Side-chain chemistry of an antibody Fv against Stage V sporulation protein S

The site on bacterial Stage V sporulation protein S posed a mixed chemical problem. A helix rich in glycine and alanine offered a shallow surface with few side chains to grip, while the lysines, serines and asparagines around it were polar and costly to strip of water. An antibody Fv had to accommodate both.

Target sequence: METLKVSSKSNPNKVAGAIVGSLNKNEKLEIQAIGAGAVNQASKALAVARRFLAEEGKDLYAVPGFIEVEIDGETRTGITFRVYLTKKKAE

Starting Fv: VH: QITLKESGPTLVKPTQTLTLTCTFSGFSIDDIQVVASWIRQPPGKALEWLASIFIFDYKFNNPSLKSRLTVTKDTSKNQVVLTMTNMDPVDTATYYCARSVYEFVSDGDFDIWGQGTLVTVSS VL: DIQMTQSPSSLSTSVGDRVTITCRASQDISSYLAWYQQKPGKAPKLLIYAADSLHSGVASRFSGSGSGTDFTFTISSLQPEDVATYFCQQWDDWPWTFGQGTKLEIK

The two are predicted to dock like this:
Amino acid sequence: METLKVSSKSNPNKVAGAIVGSLNKNEKLEIQAIGAGAVNQASKALAVARRFLAEEGKDLYAVPGFIEVEIDGETRTGITFRVYLTKKKAE
Amino acid sequence: QITLKESGPTLVKPTQTLTLTCTFSGFSIDDIQVVASWIRQPPGKALEWLASIFIFDYKFNNPSLKSRLTVTKDTSKNQVVLTMTNMDPVDTATYYCARSVYEFVSDGDFDIWGQGTLVTVSS
Amino acid sequence: DIQMTQSPSSLSTSVGDRVTITCRASQDISSYLAWYQQKPGKAPKLLIYAADSLHSGVASRFSGSGSGTDFTFTISSLQPEDVATYFCQQWDDWPWTFGQGTKLEIK
Repeated sequence: METLKVSSKSNPNKVAGAIVGSLNKNEKLEIQAIGAGAVNQASKALAVARRFLAEEGKDLYAVPGFIEVEIDGETRTGITFRVYLTKKKAE
Repeated sequence: QITLKESGPTLVKPTQTLTLTCTFSGFSIDDIQVVASWIRQPPGKALEWLASIFIFDYKFNNPSLKSRLTVTKDTSKNQVVLTMTNMDPVDTATYYCARSVYEFVSDGDFDIWGQGTLVTVSS
Repeated sequence: DIQMTQSPSSLSTSVGDRVTITCRASQDISSYLAWYQQKPGKAPKLLIYAADSLHSGVASRFSGSGSGTDFTFTISSLQPEDVATYFCQQWDDWPWTFGQGTKLEIK
């Protein structure tokens, strides 16, 4: 499973491109975000990715979780999103 | 040392197809955290973003040039290739490749650029 | 497309002076704005990202501020090596667009 790191400064539109690229290849992805700002940007990127996927008849869903990561020798707790590709419902 | 270098022809005739290659050294473009982009600058004018390519060849092209642009990635050569069809004198510009990287604590837009290559389109 | 308008188009001032350049976006871009320095014949160099964050290795005399539609780039004390063209770039939405640039010269 590909792992995508996101910061509070991340561009949601660029992150969305990485999300869609990974989902189209592997149908799943894990996003990792440390701190509230990064979680906000990851959530926005997921919303943007849904717009891009809709143009291809696709959608996604994400399951949040916790993770511990090491940054500059320091262990920090973050949020994960495990993201899965799905088909857009026809209506 | 991280470097990007553009290569390709410097003179192209109208209607011809331009192919430019960007070679990346010091890091791998086969990375979900890495985005490669092409940007051009006509002499004395503003920069114009052309295209960006993500992991597994997911890409965006500038809508004003969409049908003329193809961008591809060759991860085995650590290269990104721009192809631009039906060149016109107005396409005369310096063409740059650039990268963007995502990280937990920092993010740069186009944090590293190639030196650029001037492409002149004339008969 | 998001239009980026810079002011002024050119500026001539003295070493040691405070320099202020502004950039206005045609719509709300939050803080998704970068500032670049470009010297003649050279590739652009990233100075400021996310409106106010200093890129690694960039001198502390450079700074940025703003959010929404109005952004400011400042050189606190102009140095001779700062002669260049400066431009903003939004990365909120595709296509990513650049300001037309501000040419900075020393009197």

All structures and mutation effects described here were computed predictions, not measurements. Numbering is sequential along each chain. Antibody residues carry the label VH or VL, and unlabelled residues belong to the target. Each candidate was built on and compared with the reference, the best design up to that point.

1. Histidine in place of VH Phe56, in CDR-H2, was predicted to be beneficial. Phenylalanine had rested against Glu2, Ser22 and Lys25. Histidine lay against Glu2, Gly21 and Lys25 and formed a hydrogen bond to Glu2, while neighbouring VH Ile55 gained contact with Gly21. A ring able to hydrogen-bond probably suited this charged edge better than a hydrocarbon ring. The candidate became the reference.

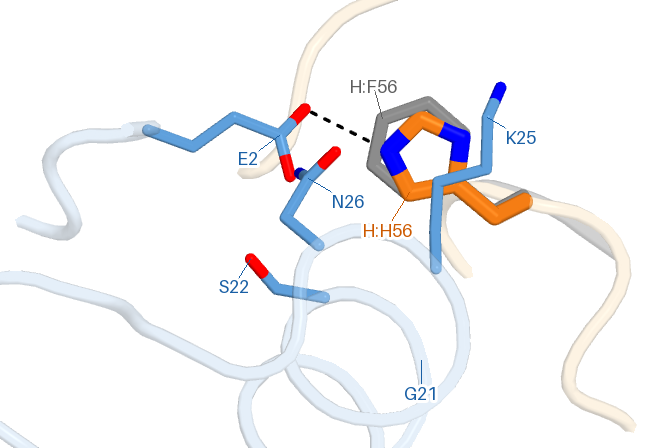
Histidine (orange) in place of VH Phe56 (gray), with target residues including Glu2, Gly21, Ser22 and Lys25 in blue. These views use one predicted model apiece and draw its polar contacts as dashes; only those that persist from model to model count as bonds in the text.

2. With leucine in place of VH Ile55, also in CDR-H2, predicted affinity decreased. Isoleucine had fitted against Gly21 and Ser22 on the helix, whereas leucine only grazed Glu2 and Gly21. The two side chains are isomers, so the position of the branch seemed to matter. Isoleucine stayed.

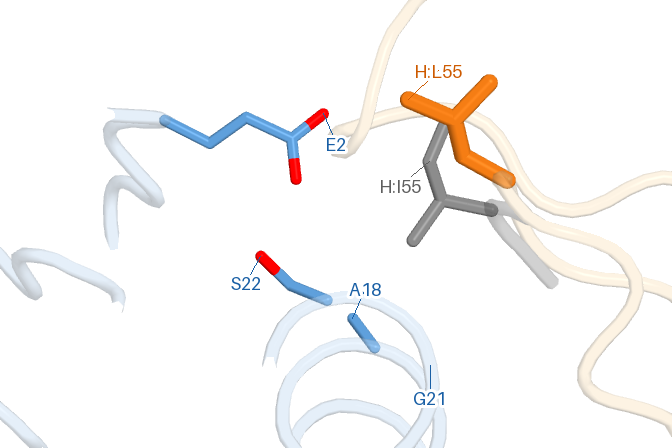
Leucine in place of VH Ile55, beside target Glu2, Ala18, Gly21 and Ser22.

3. Arginine in place of VH Ile55 had a strongly negative predicted effect and was dropped. The complex could not be modelled reliably, leaving no new contacts to interpret. A long, charged side chain may have been hard to accommodate where isoleucine met Gly21 and Ser22.

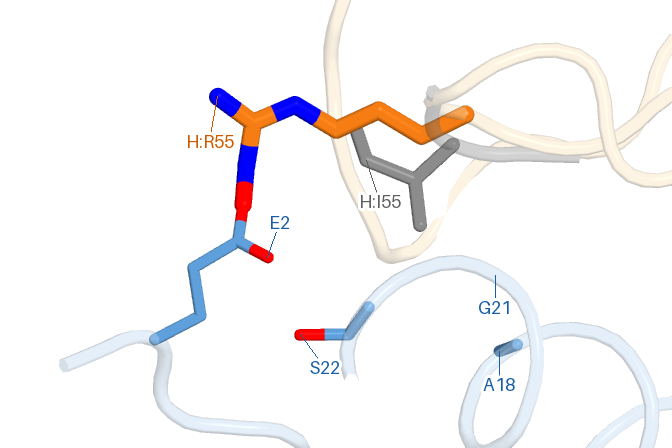
Arginine in place of VH Ile55, with target Glu2, Ala18, Gly21 and Ser22.

4. Serine in place of VL Trp91, in CDR-L3, was predicted to be neutral. The backbone hydrogen bond to Asn11 survived, and packing against that residue gave way to another hydrogen bond. Elsewhere, VH Tyr102 lost contact with Val15. Because a backbone bond needs no particular side chain, the large ring was plausibly dispensable. The reference was unchanged.

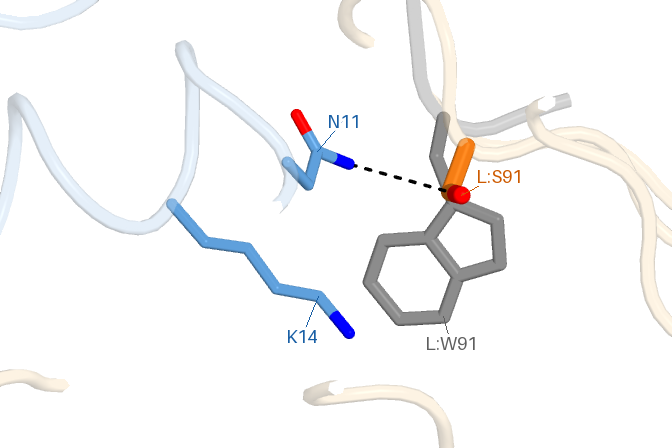
Serine in place of VL Trp91, near target Asn11 and Lys14.

5. The candidate with serine in place of VH Ile55 underperformed in silico and was set aside. Serine merely brushed Gly21, and a new contact between VH His56 and Ser22 evidently did not compensate. Taken with leucine and arginine, this suggested that the helix surface favored isoleucine's particular nonpolar shape.

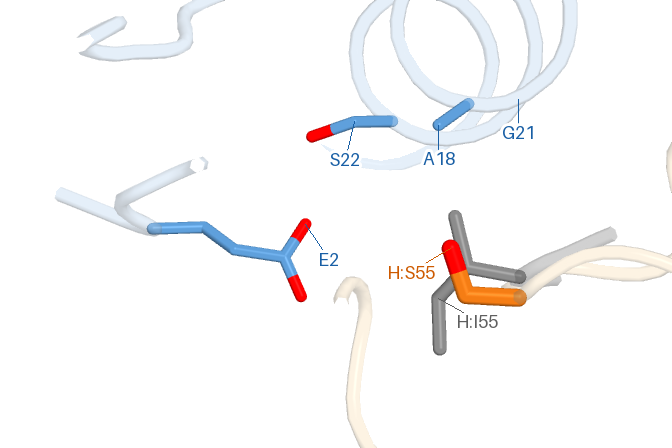
Serine in place of VH Ile55, alongside target Glu2, Ala18, Gly21 and Ser22.

6. Histidine in place of VH Phe104, in CDR-H3, left predicted affinity about the same. Both rings covered Lys5, Gln32 and Ile34. Histidine added a hydrogen bond to Gln32, and VH Val105 gained contact with Ile71. An added hydrogen bond can bring little when it only replaces one to water, as may have happened here. Phenylalanine was retained.

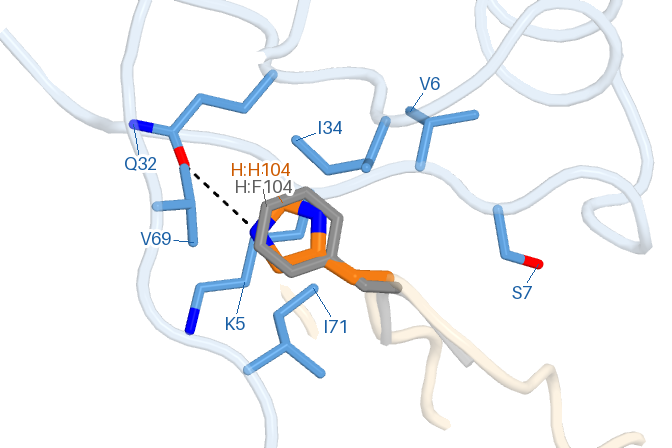
Histidine in place of VH Phe104, among target residues including Lys5, Gln32, Ile34 and Ile71.

7. Predicted affinity increased with tryptophan in place of VH Tyr102, in CDR-H3. Tyrosine had contacted Lys14 and Val15. Tryptophan kept both, extended to Leu4 and Ala18, and hydrogen-bonded to the backbone of Lys5. The larger indole probably filled the space between strand and helix more completely while giving its NH a partner. This mutation was carried forward.

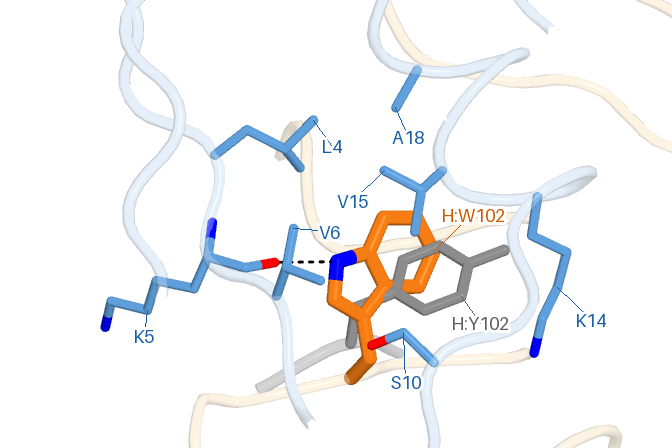
Tryptophan in place of VH Tyr102, with target residues including Leu4, Lys5, Lys14, Val15 and Ala18.

8. Valine in place of VH Phe54, in CDR-H2, was predicted to be deleterious. The ring had spanned Lys14, Gly17 and Ala18, but valine reached only Gly17. Lys14 also lost a hydrogen bond to the backbone of VH Gly108 and gained one to VH Ser100, while VH Tyr58 and VH Phe60 picked up contacts. These shifts apparently could not replace a broad ring lying over small helix residues, and phenylalanine stayed.

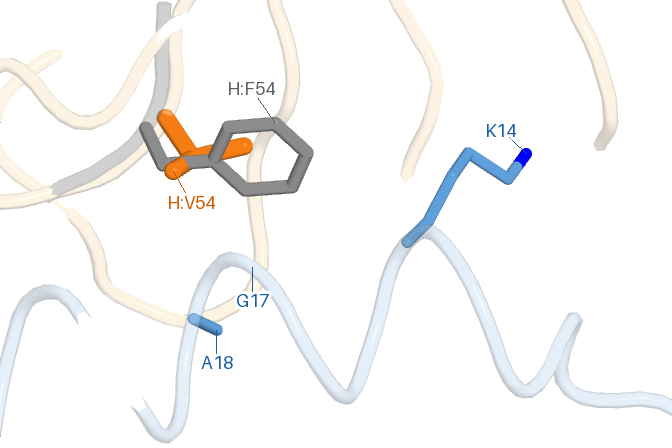
Valine in place of VH Phe54, beside target Lys14, Gly17 and Ala18.

9. With arginine in place of VL Trp96, in CDR-L3, the candidate outperformed the reference in silico and replaced it. Neither side chain made more than glancing contact around Asn11 and Lys14. Elsewhere, VL Tyr32 gained packing and a hydrogen bond with Ser10, and the backbone of VL Asp92 bonded to Asn11. However, salt bridges from VH Asp109 to Lys14 and from VL Asp52 to Lys9 disappeared, as did the contact of VH Trp102 with Val15. This mixed exchange did not clearly explain the gain, which may have been indirect.

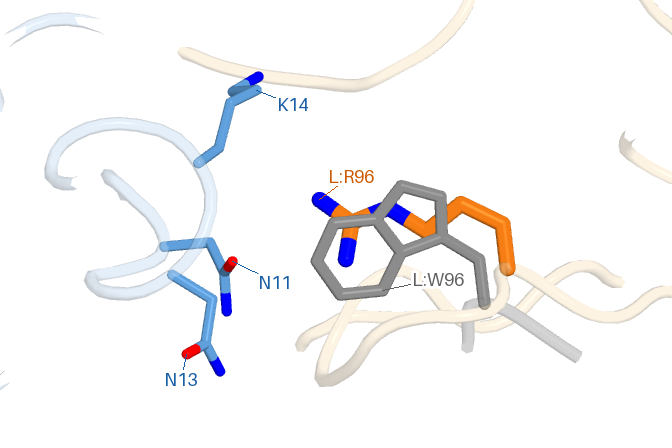
Arginine in place of VL Trp96, near target Asn11, Asn13 and Lys14.

10. Glutamate in place of VH Ser100 and aspartate in place of VH Glu103, both in CDR-H3, together had a positive predicted effect. Serine had scarcely reached Lys14, whereas glutamate formed a salt bridge with it. Either acid at VH position 103 only skimmed Lys5, Val6 and Ser7, and VL Trp94 gained a hydrogen bond to the backbone of Asn13. Charge pairing was a plausible contributor, but neither mutation was tested alone. Both entered the reference.

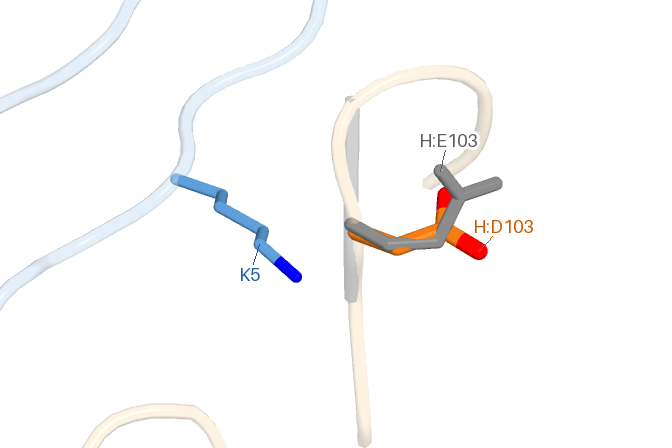
Aspartate in place of VH Glu103, with target Lys5.

11. Proline in place of VH Gly108, in CDR-H3, was neutral in silico and was not kept. The backbone hydrogen bond to Lys14 persisted, suggesting that the loop tolerated a more rigid residue. VH Glu100 and VL Trp91 gained packing against Lys14, perhaps offsetting the contacts lost between VH Gln33 and Leu4 and between VL Tyr32 and Ser10.

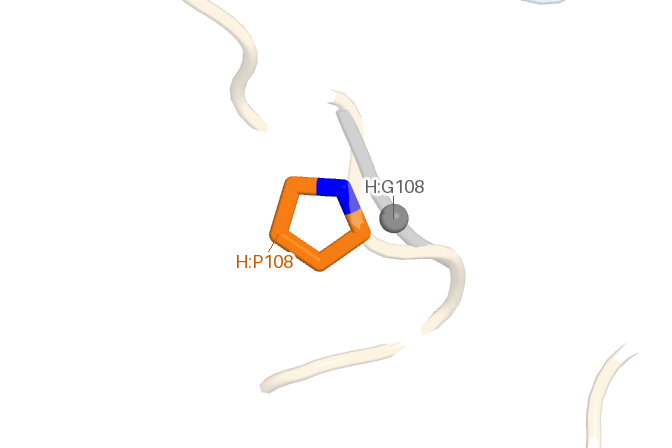
Proline in place of VH Gly108, with no target residue near enough to be drawn.

12. Predicted affinity hardly moved with isoleucine in place of VH Phe60, in CDR-H2. The ring had touched Gly17 and Phe52, while isoleucine made no consistent contact. Either those interactions contributed little, or new packing of VH Ile55 against Ser22 and VH Glu100 against Lys14 made up for them. The reference stood.

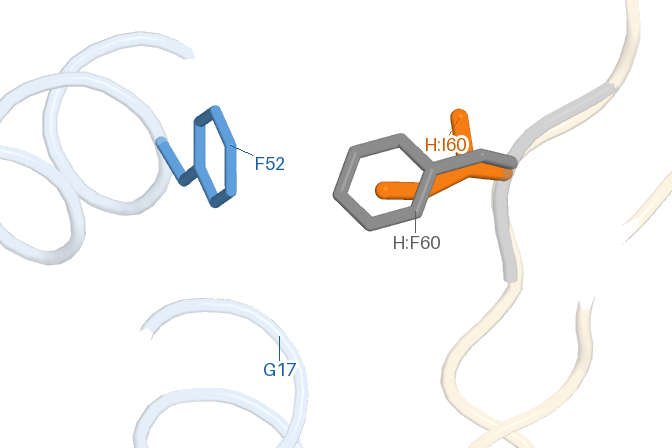
Isoleucine in place of VH Phe60, with target Gly17 and Phe52.

13. Tyrosine in place of VH Phe104 had no appreciable predicted effect and was not adopted. It preserved contacts with Lys5, Gln32, Ile34 and Val69, reached Ile71 and hydrogen-bonded to Gln32. As with histidine, bonding to this glutamine brought no evident advantage.

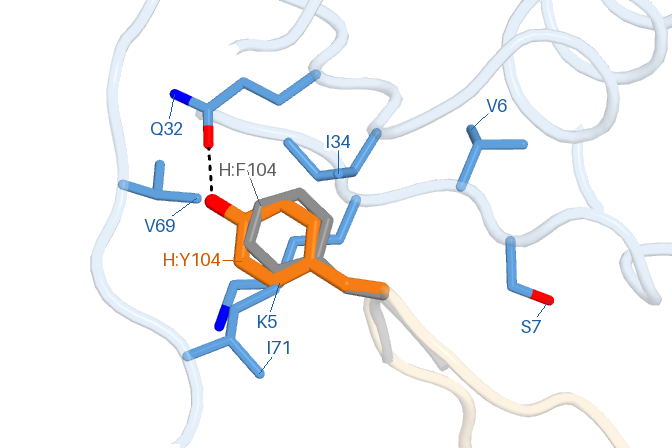
Tyrosine in place of VH Phe104, among target residues including Lys5, Gln32, Ile34, Val69 and Ile71.

14. Glutamate in place of VH Phe104 was predicted to be neutral. Of the ring's partners only Lys5 remained, and hydrogen bonds from VH Asp107 to Ser10 and from VL Ser53 to Lys9 were lost. Lys14 gained packing from VH Glu100 and VL Trp91 but lay near the like charge of VL Arg96. Tolerance of such different residues implied that VH position 104 mattered less than its contacts suggested. Phenylalanine remained.

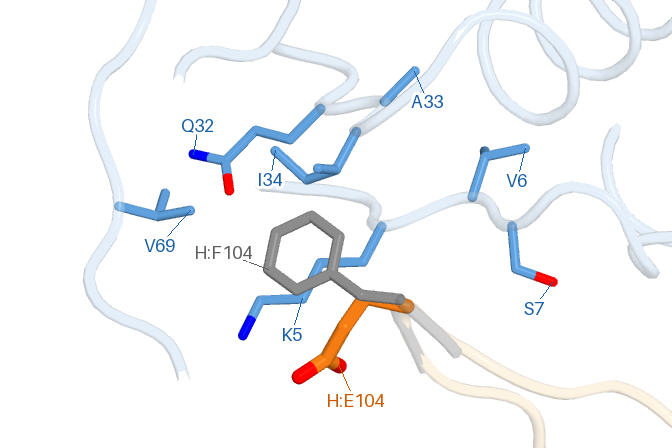
Glutamate in place of VH Phe104, with target residues including Lys5, Gln32, Ile34 and Val69.

15. Predicted affinity was lower with tryptophan in place of both VH His56 and VH Tyr58, in CDR-H2. VH Trp56 leaned on Ser22 and Lys25, giving up Gly21 and the hydrogen bond to Glu2, and VH Ile55 also lost Gly21. VH Trp58 kept tyrosine's contacts with Gly17, Val20 and Gly21 and added Phe52. The lost bond or crowding of the loop could have been responsible, but the mutations were not separated. Neither was kept.

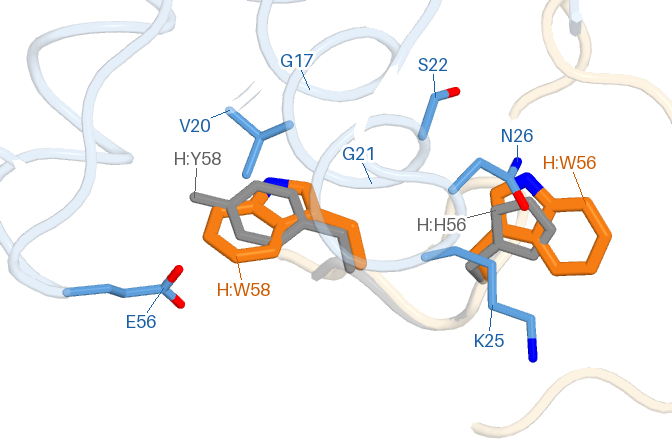
Tryptophans in place of VH His56 and VH Tyr58, near target residues including Gly17, Val20, Gly21, Ser22 and Lys25.

16. For isoleucine in place of VH Tyr58, the predicted effect was negative. Both residues contacted Gly17, Val20 and Gly21, so the contacts alone did not explain the difference. A flat ring may have covered the glycines more closely than a branched chain could. Tyrosine was retained.

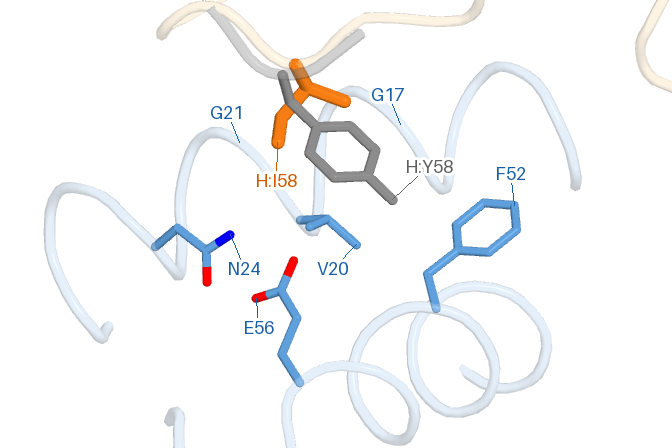
Isoleucine in place of VH Tyr58, beside target residues including Gly17, Val20 and Gly21.

The best design overall was candidate 10, which far outperformed the starting Fv in silico and had a confidently predicted interface. It differed from the start by VH His56, VH Glu100, VH Trp102, VH Asp103 and VL Arg96.

Final Fv: VH: QITLKESGPTLVKPTQTLTLTCTFSGFSIDDIQVVASWIRQPPGKALEWLASIFIHDYKFNNPSLKSRLTVTKDTSKNQVVLTMTNMDPVDTATYYCAREVWDFVSDGDFDIWGQGTLVTVSS VL: DIQMTQSPSSLSTSVGDRVTITCRASQDISSYLAWYQQKPGKAPKLLIYAADSLHSGVASRFSGSGSGTDFTFTISSLQPEDVATYFCQQWDDWPRTFGQGTKLEIK

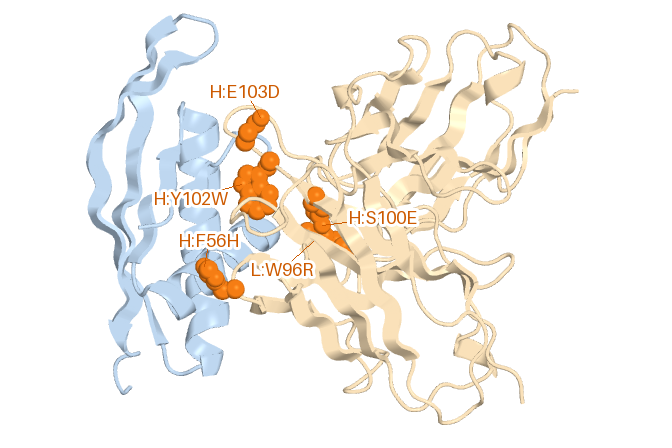
The final complex, with the target in pale blue, the Fv in pale orange and side chains that differ from the start as orange spheres.

Against this target, the predictions favored close coverage of the helix from Lys14 to Gly21: aromatic rings at VH positions 54 and 58, isoleucine at VH 55, and tryptophan at VH 102 to bridge helix and strand. At the polar margins they favored histidine at VH 56, beside Glu2, and glutamate at VH 100, facing Lys14, although the latter was assessed only together with VH Asp103. Arginine was preferred at VL 96 for unclear reasons, while other CDR-L3 residues supplied hydrogen bonds to Asn11 and Asn13, largely involving backbone atoms.

VH positions 60, 104 and 108 and VL position 91 accepted the replacements tried without gain. The predictions argued against exchanging the rings at VH 54 or 58 for smaller branched side chains, altering the shape or polarity of VH Ile55, above all with arginine, and placing tryptophans at VH 56 and 58 together.